Target, a histidine kinase from Bacteroidota (possibly a single domain of it): MNEKPNLDYIQKISGGDQAFEEKLLAVIRKEIVVEIDEYQENMKELLLDKASENIHKLKHKISILGLEKGYKIAVEFEEELKRGDFCHKEQFDEILKNILTFINES

Starting antibody Fv: VH: QVQLQQSGPELVRPGVSVKISCKGSGYTFTDYFMHWVKQSHAESLEWIGVILPGLGMANYNQKFKDKATMTVDISSSTAYLELARLTSEDSAIYYCARDPILERYSDYWGQGTLVTVSS VL: DIVMTQTPKFLLVSAGDKVTITCKASQSISNYLTWYQQKPGQSPKLLIYYASNRFAGVPDRFTGSGYGTDFTFTISTVQAEDLAVYFCQQSILNPLTFGGGTKVEIK

Modelled complex:
Amino acid sequence: MNEKPNLDYIQKISGGDQAFEEKLLAVIRKEIVVEIDEYQENMKELLLDKASENIHKLKHKISILGLEKGYKIAVEFEEELKRGDFCHKEQFDEILKNILTFINES
Amino acid sequence: QVQLQQSGPELVRPGVSVKISCKGSGYTFTDYFMHWVKQSHAESLEWIGVILPGLGMANYNQKFKDKATMTVDISSSTAYLELARLTSEDSAIYYCARDPILERYSDYWGQGTLVTVSS
Amino acid sequence: DIVMTQTPKFLLVSAGDKVTITCKASQSISNYLTWYQQKPGQSPKLLIYYASNRFAGVPDRFTGSGYGTDFTFTISTVQAEDLAVYFCQQSILNPLTFGGGTKVEIK
């Protein structure tokens, strides 16, 4: 995956309001950790409908963190899980790993 | 199919508050940001702010920060705009407009709510 | 705030004429420029996003172009149903701001 998580979109929707930007990033960090944990648990238990719902929430945070290609992979993987297909699982899990690294370092 | 249905017109006296609603249907409410826009006359559109229903956060145009309060009720897929301490300058049509999370444009608008402030 | 200067304010044209509307931003907005149409008694409707992309269902007589500060919106052959006020809007910085509108009337 050549793209990296970044704050460009968060900065744009914050429109130069740094206090709002910081609050928005804090909310995303808090929620994304919980949502990733839920996704991983649902996948471990093969609760694919619930895992698909987790991906639905995660894909929006993926896009907000500037991952346009990652968003497309998430959309495809969400639909795959509804059919019991796992084609994009490894790519999606890599995206989540990169996001966790990014939010821990920033 | 996608609809943003706003509450009906308001005729109010100066100094009171009004709360207008915008109910979204035909889509997943939390997949979109909701903007509010004031139209004072045919050639005057002003952005009030945006609320992010999935995150429970709002960002306001500084001009409206002490005038407007945006909220959502996710369970009813409804956004609200409350306008405080109304004056004649607040008489306008108020629109809600949704913005896909990935994009930076409003693809659907509500029909507008006329607010008239008279003595 | 980014000021969006929209010209002209008013156009009276005949059906079949070409309509050209310009929008100038007080600072660069990249391609974060949207064109809306507002017919009498209606709410605004999306026509063009990111300066040049037509929204779904928008006829190809409507086009947009530009980048940075100078943007153009064109109706190649205006029709009677195109009677409306047209607005540009920037979406790169808060507060989001609109042009002053262009009223297009058909003879």
């Amino acid at each position: 995956m050549n793209e990296k998580p970044n704050l460009d979109y968060i900065q744009k929707i914050s429109g130069g309001d740094q206090a709002f930007e910081e609050k928005l990033l804090a909310v995303i960090r808090k929620e994304i950790v919980v949502e990733i944990d839920e996704y991983q648990e649902n996948m471990k238990e093969l609760l694919l409908d619930k895992a698909s719902e987790n991906i639905h929430k995660l894909k929006h945070k993926i896009s907000i963190l500037g991952l346009e290609k990652g968003y497309k992979i998430a959309v495809e993987f969400e639909e795959e899980l509804k059919r019991g297909d796992f084609c994009h699982k490894e790519q999606f899990d890599e995206i989540l790993k990169n996001i966790l690294t990014f939010i821990n370092e920033s | 199919q996608v609809q943003l249905q706003q509450s009906g017109p308001e005729l109010v006296r100066p100094g009171v508050s009004v709360k207008i609603s915008c109910k979204g249907s035909g889509y997943t409410f939390t997949d979109y940001f909701m903007h509010w826009v004031k139209q004072s006359h045919a050639e005057s559109l002003e952005w009030i702010g945006v609320i992010l229903p999935g995150l429970g956060m709002a960002n306001y145009n500084q001009k409206f920060k002490d005038k407007a309060t945006m909220t959502v009720d996710i369970s009813s897929s409804t956004a609200y705009l409350e306008l405080a301490r109304l004056t004649s300058e607040d008489s306008a049509i108020y629109y809600c407009a949704r913005d896909p999370i990935l994009e930076r444009y409003s693809d659907y608008w509500g029909q507008g709510t006329l607010v008239t402030v008279s003595s | 705030d980014i000021v969006m200067t929209q010209t002209p304010k008013f156009l009276l044209v005949s059906a079949g004429d070409k309509v050209t509307i310009t929008c100038k931003a007080s600072q660069s907005i990249s391609n974060y420029l949207t064109w809306y149409q507002q017919k009498p008694g209606q709410s605004p409707k999306l026509l063009i996003y990111y300066a040049s992309n037509r929204f779904a269902g928008v006829p190809d007589r409507f086009t947009g172009s530009g980048y940075g500060t100078d943007f153009t919106f064109t109706i190649s052959t205006v029709q009677a149903e195109d009677l409306a006020v047209y607005f540009c809007q920037q979406s790169i910085l808060n507060p989001l701001t609109f042009g002053g509108g262009t009223k297009v009337e058909i003879k």

The target site is mostly helical. It includes a stretch from Y9 to D17, hydrophobic residues such as F20, L24 and V27, and a region around H60 and S63. Antibody residues carry H: for the heavy chain or L: for the light, numbered sequentially along each chain; target residues have no prefix. All structures and outcomes here are computed, and none rests on a measurement.

## Mutant 1

L:N94, in CDR-L3, rests against G15. What does L:N94I do?

The mutant is predicted to bind more weakly than the starting design. It has no reliable pose, and that lone contact does not explain the result.

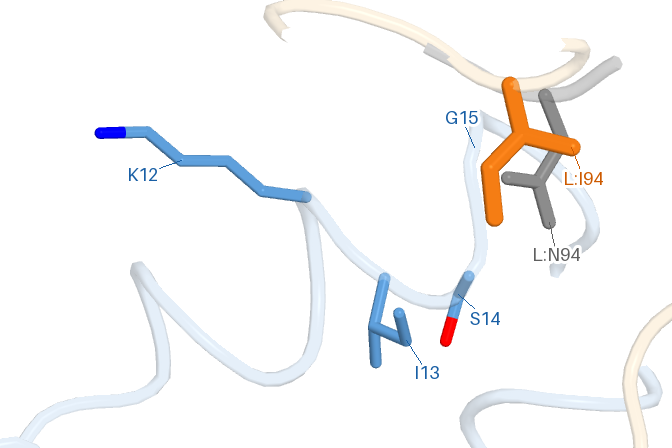
L:N94I near K12, I13, S14 and G15, with the old side chain gray, the new one orange and target residues blue. Throughout, dashed lines are the polar contacts of just the one model drawn; a bond that most other predictions lack is treated as absent in the text.

## Mutant 2

H:D31 in CDR-H1 hydrogen-bonds to H60, while H:M57 in CDR-H2 lies across F20, K23, L24 and V27. How do H:D31H and H:M57L fare together?

Predicted binding is weaker than for the start. The pose is uncertain, and neither replacement can be blamed individually.

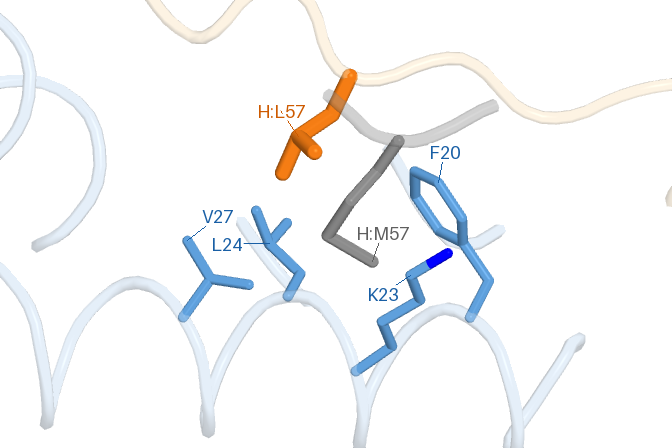
H:M57L beside F20, K23, L24 and V27.

## Mutant 3

What if H:D31T alone changes that partner of H60?

This mutant is predicted to bind more weakly, with no dependable pose. Threonine can hydrogen-bond, but aspartate's charge and shape may suit the histidine better.

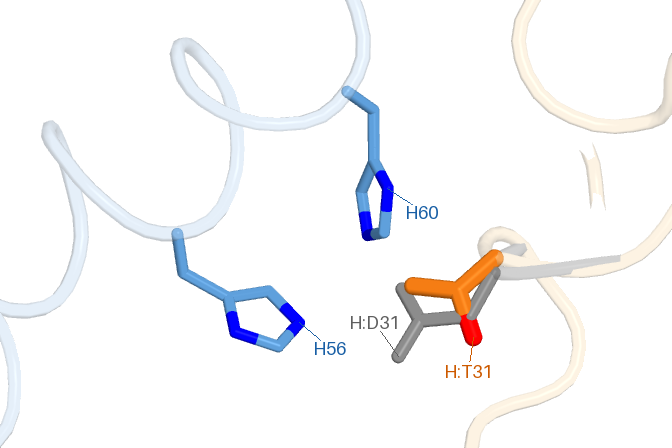
H:D31T laid onto the earlier pose, near H56 and H60.

## Mutant 4

H:N59, in CDR-H2, touches F20. What follows from H:N59W?

Weaker binding is predicted. The antibody cannot be placed with confidence; possibly the bulky indole lacks room beside F20.

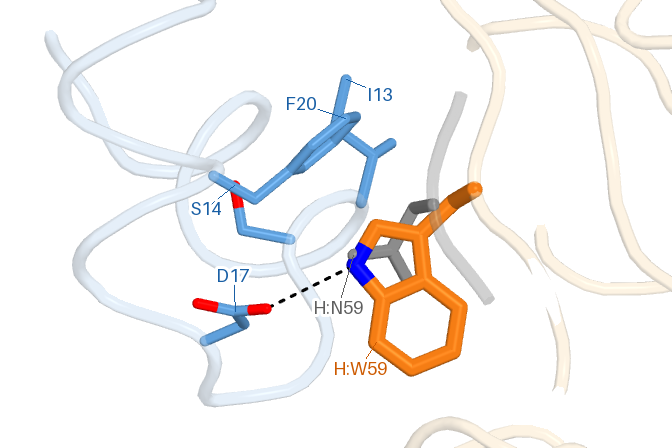
H:N59W with I13, S14, D17 and F20.

## Mutant 5

H:L52 (CDR-H2) grazes I13 and L24, H:N59 touches F20, and L:Y32 (CDR-L1) brushes K12. H:I101 (CDR-H3) contacts H60 and hydrogen-bonds to Y9 through its backbone. What do H:L52T, H:N59Y, H:I101L and L:Y32D do?

The combination is predicted to bind more weakly, so the start remains the best design so far. No clear pose emerges, and the four effects cannot be separated.

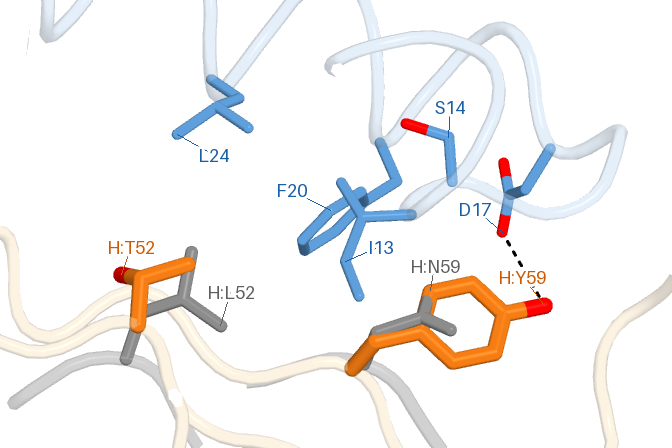
H:N59Y and H:L52T near I13, D17, F20 and L24.

## Mutant 6

H:G54, in CDR-H2, only just reaches E31. What happens when H:G54M gives it a side chain?

The mutant is predicted to bind more tightly and becomes the best design so far. The methionine settles against H60, and the backbone of H:T30 gains a hydrogen bond to the same histidine. The flexible side chain probably covers surface that glycine leaves open.

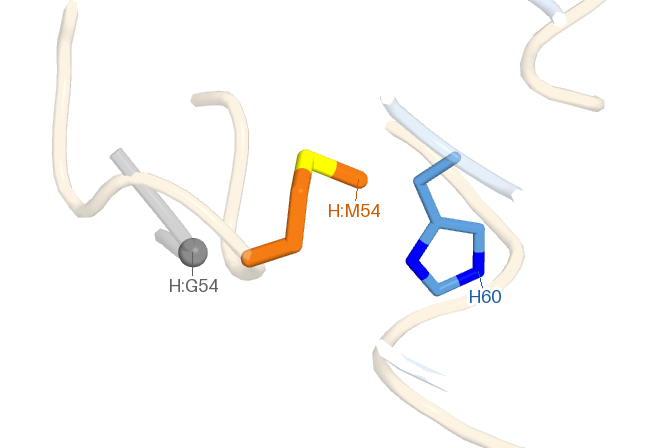
H:G54M next to H60.

## Mutant 7

H:D31 now forms a salt bridge with K59 and hydrogen-bonds to H60, while H:N59 hydrogen-bonds to D17 and touches F20. H:L102 (CDR-H3) meets S63, and L:L93 (CDR-L3) skims G15 and G16. What comes of H:D31L, H:N59I, H:L102P and L:L93F?

Predicted binding is far weaker than for the best design so far, and the pose is unresolved. Losing two polar side chains could matter, as could proline's constraint on the loop.

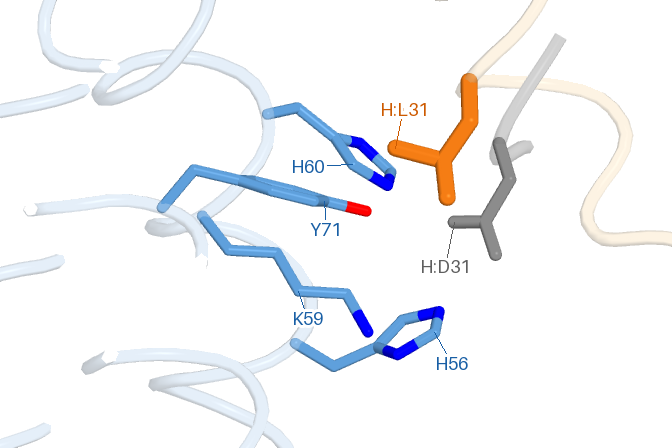
H:D31L among H56, K59, H60 and Y71.

## Mutant 8

L:N94 sits against G15 and now hydrogen-bonds to the backbones of S14 and G15. How does L:N94W fare?

It is predicted to bind far more weakly. There is no trustworthy pose, but tryptophan may be too large this close to the target backbone.

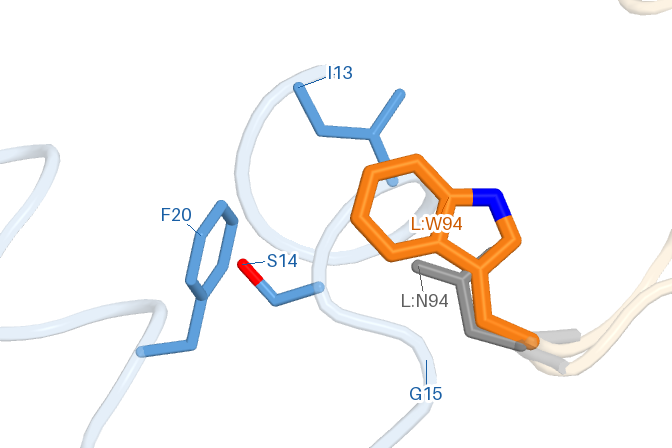
L:N94W near I13, S14, G15 and F20.

## Mutant 9

H:L52 grazes I13 and L24, H:I101 contacts H60, L:Y32 hydrogen-bonds to K12, and L:N94 holds S14 and G15. What about H:L52I, H:I101Y, L:Y32F and L:N94Y?

Much weaker binding is predicted, without a settled pose. Another large ring at L:94 is a plausible cause, though the lost hydroxyl at L:32 or either heavy-chain replacement could contribute.

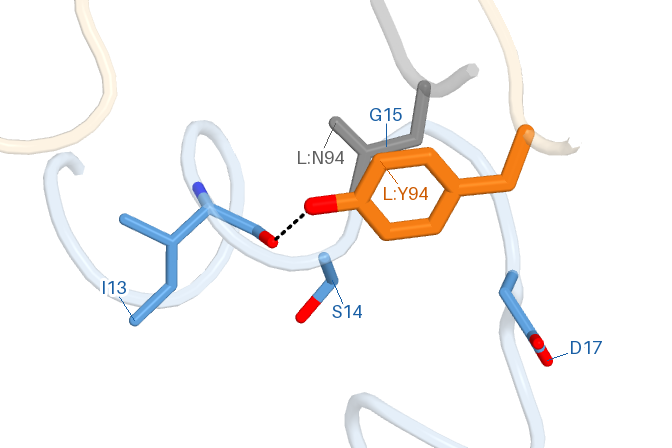
L:N94Y beside I13, S14, G15 and D17.

## Mutant 10

H:F33 (CDR-H1) contacts I13, H:I101 contacts H60, H:E103 (CDR-H3) brushes Y9, and L:Y32 hydrogen-bonds to K12. What results from H:F33I, H:I101A, H:E103I and L:Y32I?

Predicted binding is about the same, and the replacements are not kept. In a different pose, H:I103 meets I13 and F20 and makes a backbone hydrogen bond to Y9, while H:A101 still touches H60. H:I33 has no steady partner and L:I32 only skims S63, so gains may offset losses.

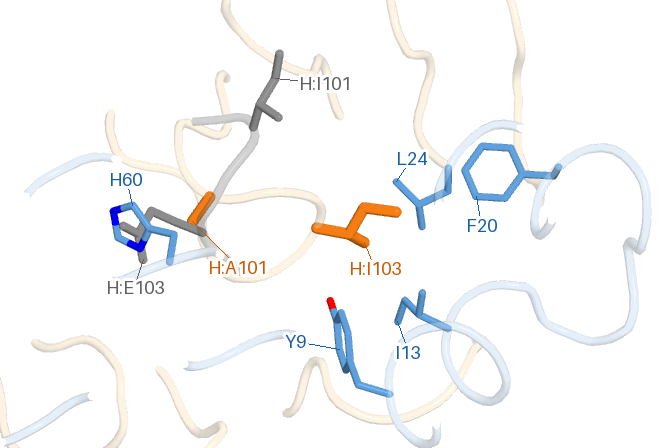
H:E103I and H:I101A near Y9, I13, F20 and H60, with the old binder laid onto the new pose.

## Mutant 11

H:M57 spans F20, K23, L24 and V27, and H:L102 meets S63. What do H:M57L and H:L102S change?

The mutant is predicted to bind about as tightly and is set aside. H:L57 retains only K23 and L24, and H:S102 touches Y71. H:F33 and H:R104 move from I13 and K12 to Y9, which suggests a roughly even exchange of contacts.

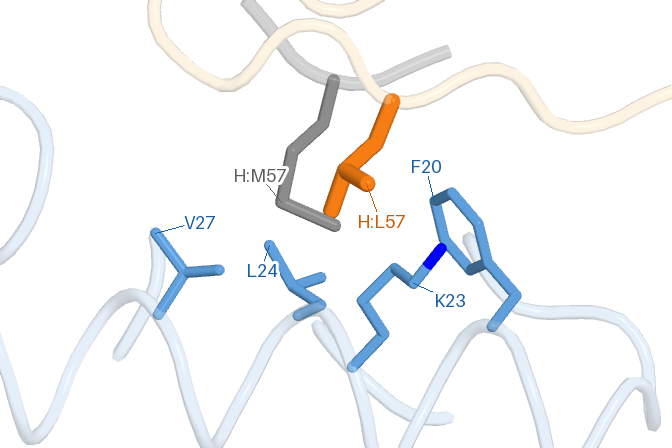
H:M57L with F20, K23, L24 and V27.

## Mutant 12

H:F33 contacts I13 and H:L102 meets S63. H:L55 (CDR-H2) lightly touches L24, V27, I28, E31 and K61, while L:I92 (CDR-L3) grazes G15. How do H:F33I, H:L55F, H:L102S and L:I92Y fare?

This mutant is predicted to bind far more tightly, and all four replacements carry forward. H:F55 nestles among L24, I28, H60, K61 and I64. H:S102 hydrogen-bonds to S63 and the backbones of S63 and I64, L:Y92 lies against K12, and H:I33 merely brushes Y9.

The phenyl ring plausibly fills a largely hydrophobic hollow while serine fits the polar groups nearby, but no replacement is tested alone.

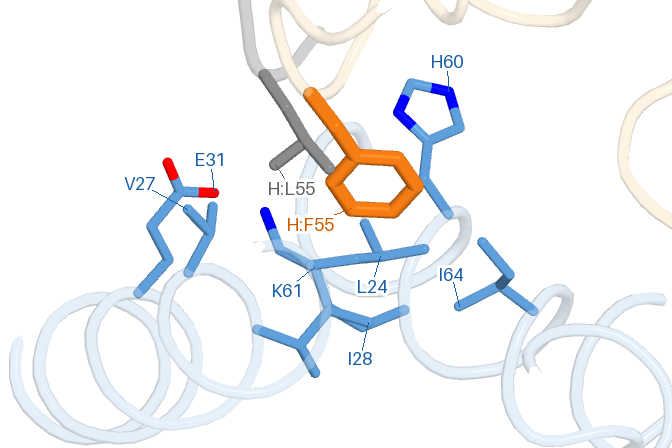
H:L55F among L24, I28, H60, K61 and I64.

## Mutant 13

H:T30 (CDR-H1) hydrogen-bonds to H56 and H60, and H:I33 brushes Y9. H:R104 (CDR-H3) forms a salt bridge with D8 and, like L:Y92, contacts K12. What follows from H:T30N, H:I33Y, H:R104M and L:Y92F?

Binding is predicted to be far weaker. H:Y33 and H:M104 reach I13, but the links to D8 and H56 disappear, L:F92 leaves K12, and CDR-H3 loses contacts at H60 and S63. The cost probably reflects this wider rearrangement.

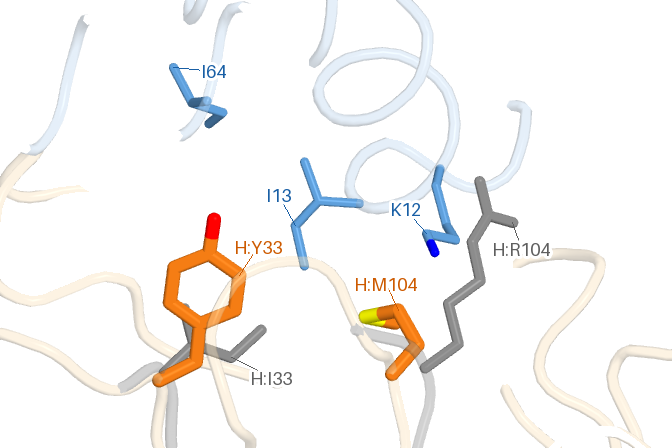
H:R104M and H:I33Y near K12, I13 and I64, with the old binder laid onto the new pose.

## Mutant 14

H:F55 contacts L24, I28, H60, K61 and I64, and H:S102 hydrogen-bonds at S63 and I64. What happens with H:F55M and H:S102K?

The mutant is predicted to bind more weakly. The pose shifts: H:M55 gains V27 but loses H60 and I64, while H:K102 leaves S63 and reaches E68. Losing the ring, the serine's hydrogen bonds or both may be responsible.

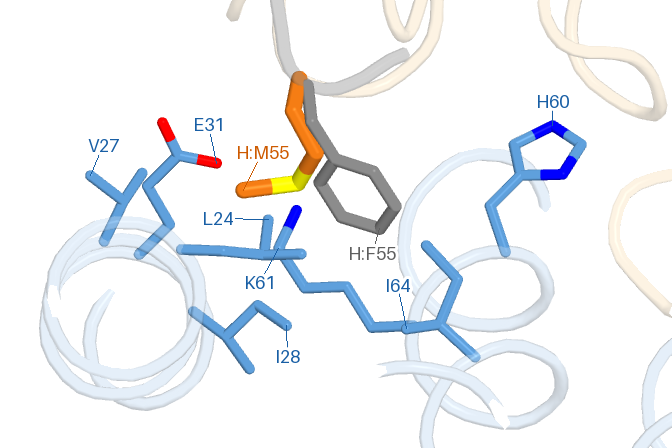
H:F55M near L24, V27, I28, H60, K61 and I64.

## Mutant 15

H:I33 brushes Y9, and H:M57 lies on F20, K23 and L24. What do H:I33F and H:M57L do?

Tighter binding is predicted, making this the best design so far. Both residues keep their predecessors' partners, so their own contacts do not explain the gain. A subtle repositioning may: H:L52 now meets F20 and H:S102 meets Y71, although some other contacts lapse.

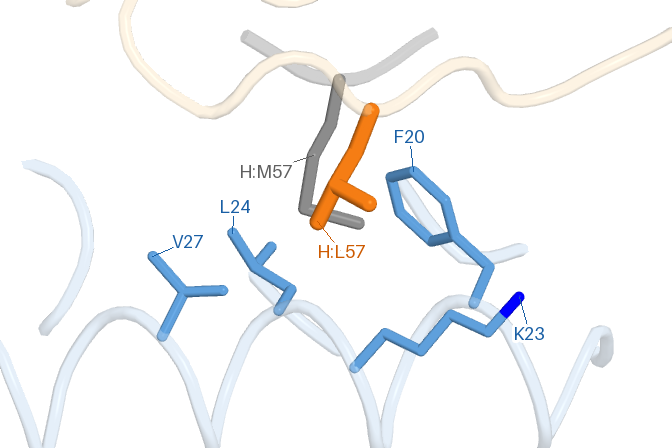
H:M57L alongside F20, K23, L24 and V27.

## Mutant 16

L:L93 contacts K12, while L:N94 touches I13 and hydrogen-bonds to the backbones of K12 and I13. How do L:L93I and L:N94V fare?

Predicted binding is essentially unchanged, and neither is kept. L:I93 still touches K12, and L:V94 preserves the backbone-to-backbone bond with K12 while contacting I13 and S14. H:N59 picks up a hydrogen bond to the I13 backbone, perhaps compensating for the one lost at L:94.

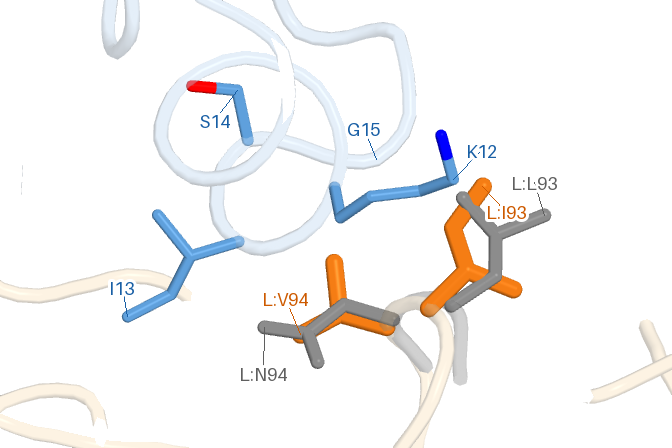
L:N94V and L:L93I near K12, I13, S14 and G15.

## Mutant 17

H:I101 rests on H60 and I64, and L:Y92 on K12. What comes of H:I101Q with L:Y92F?

The mutant is predicted to bind more weakly. H:Q101 keeps H60 but loses I64, and L:F92 stays on K12. A polar amide probably suits I64 less well, though the missing tyrosine hydroxyl could also matter.

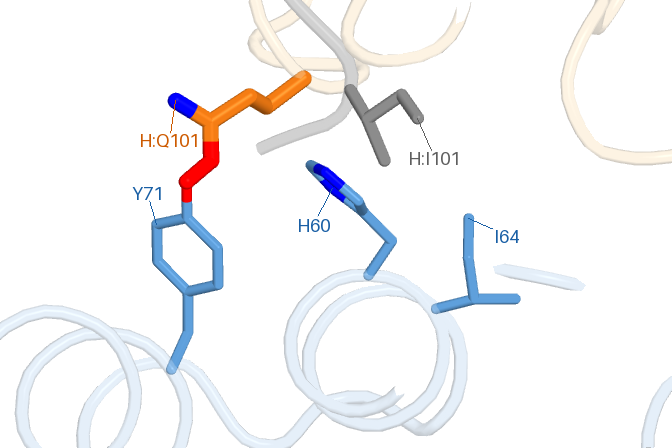
H:I101Q beside H60, I64 and Y71.

## What the predictions favor

The best design overall is mutant 15, predicted to bind far more tightly than the start, with a confidently modelled interface. It carries H:G54M, H:L55F, H:M57L, H:L102S and L:I92Y, with H:F33 restored.

Its sequence: VH: QVQLQQSGPELVRPGVSVKISCKGSGYTFTDYFMHWVKQSHAESLEWIGVILPMFGLANYNQKFKDKATMTVDISSSTAYLELARLTSEDSAIYYCARDPISERYSDYWGQGTLVTVSS VL: DIVMTQTPKFLLVSAGDKVTITCKASQSISNYLTWYQQKPGQSPKLLIYYASNRFAGVPDRFTGSGYGTDFTFTISTVQAEDLAVYFCQQSYLNPLTFGGGTKVEIK

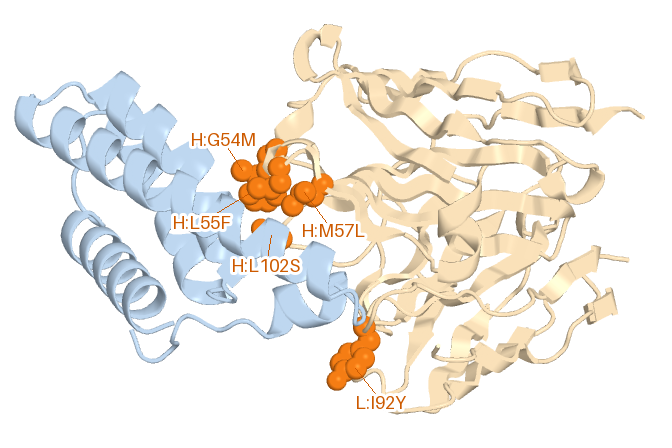
The final complex, with the target pale blue, the binder pale orange and side chains that differ from the start as orange spheres.

The predictions favor a hydrophobic CDR-H2: methionine at H:54 against H60, phenylalanine at H:55 among L24, V27, I28, K61 and I64, and leucines at H:52 and H:57 over F20 and L24. Among the retained replacements, only H:G54M shows its benefit in isolation.

Around H60 and S63, they favor aspartate at H:31 and serine at H:102 for hydrogen bonds, with a nonpolar side chain at H:101. Along Y9 to D17, the preferred design places H:R104 on Y9, L:Y92 and L:L93 on K12, asparagines at H:59 and L:94 against the target backbone, and framework H:K65 in a salt bridge with D17.

They disfavor large rings at H:59 or L:94, and every mutant replacing H:D31. L:94 is sensitive to smaller changes too: isoleucine weakens predicted binding in the starting design, while valine is tolerated later alongside L:L93I. Combinations that remove H:F55 and H:S102, or H:R104, or the L:Y92 hydroxyl also fare poorly, though their individual costs remain uncertain.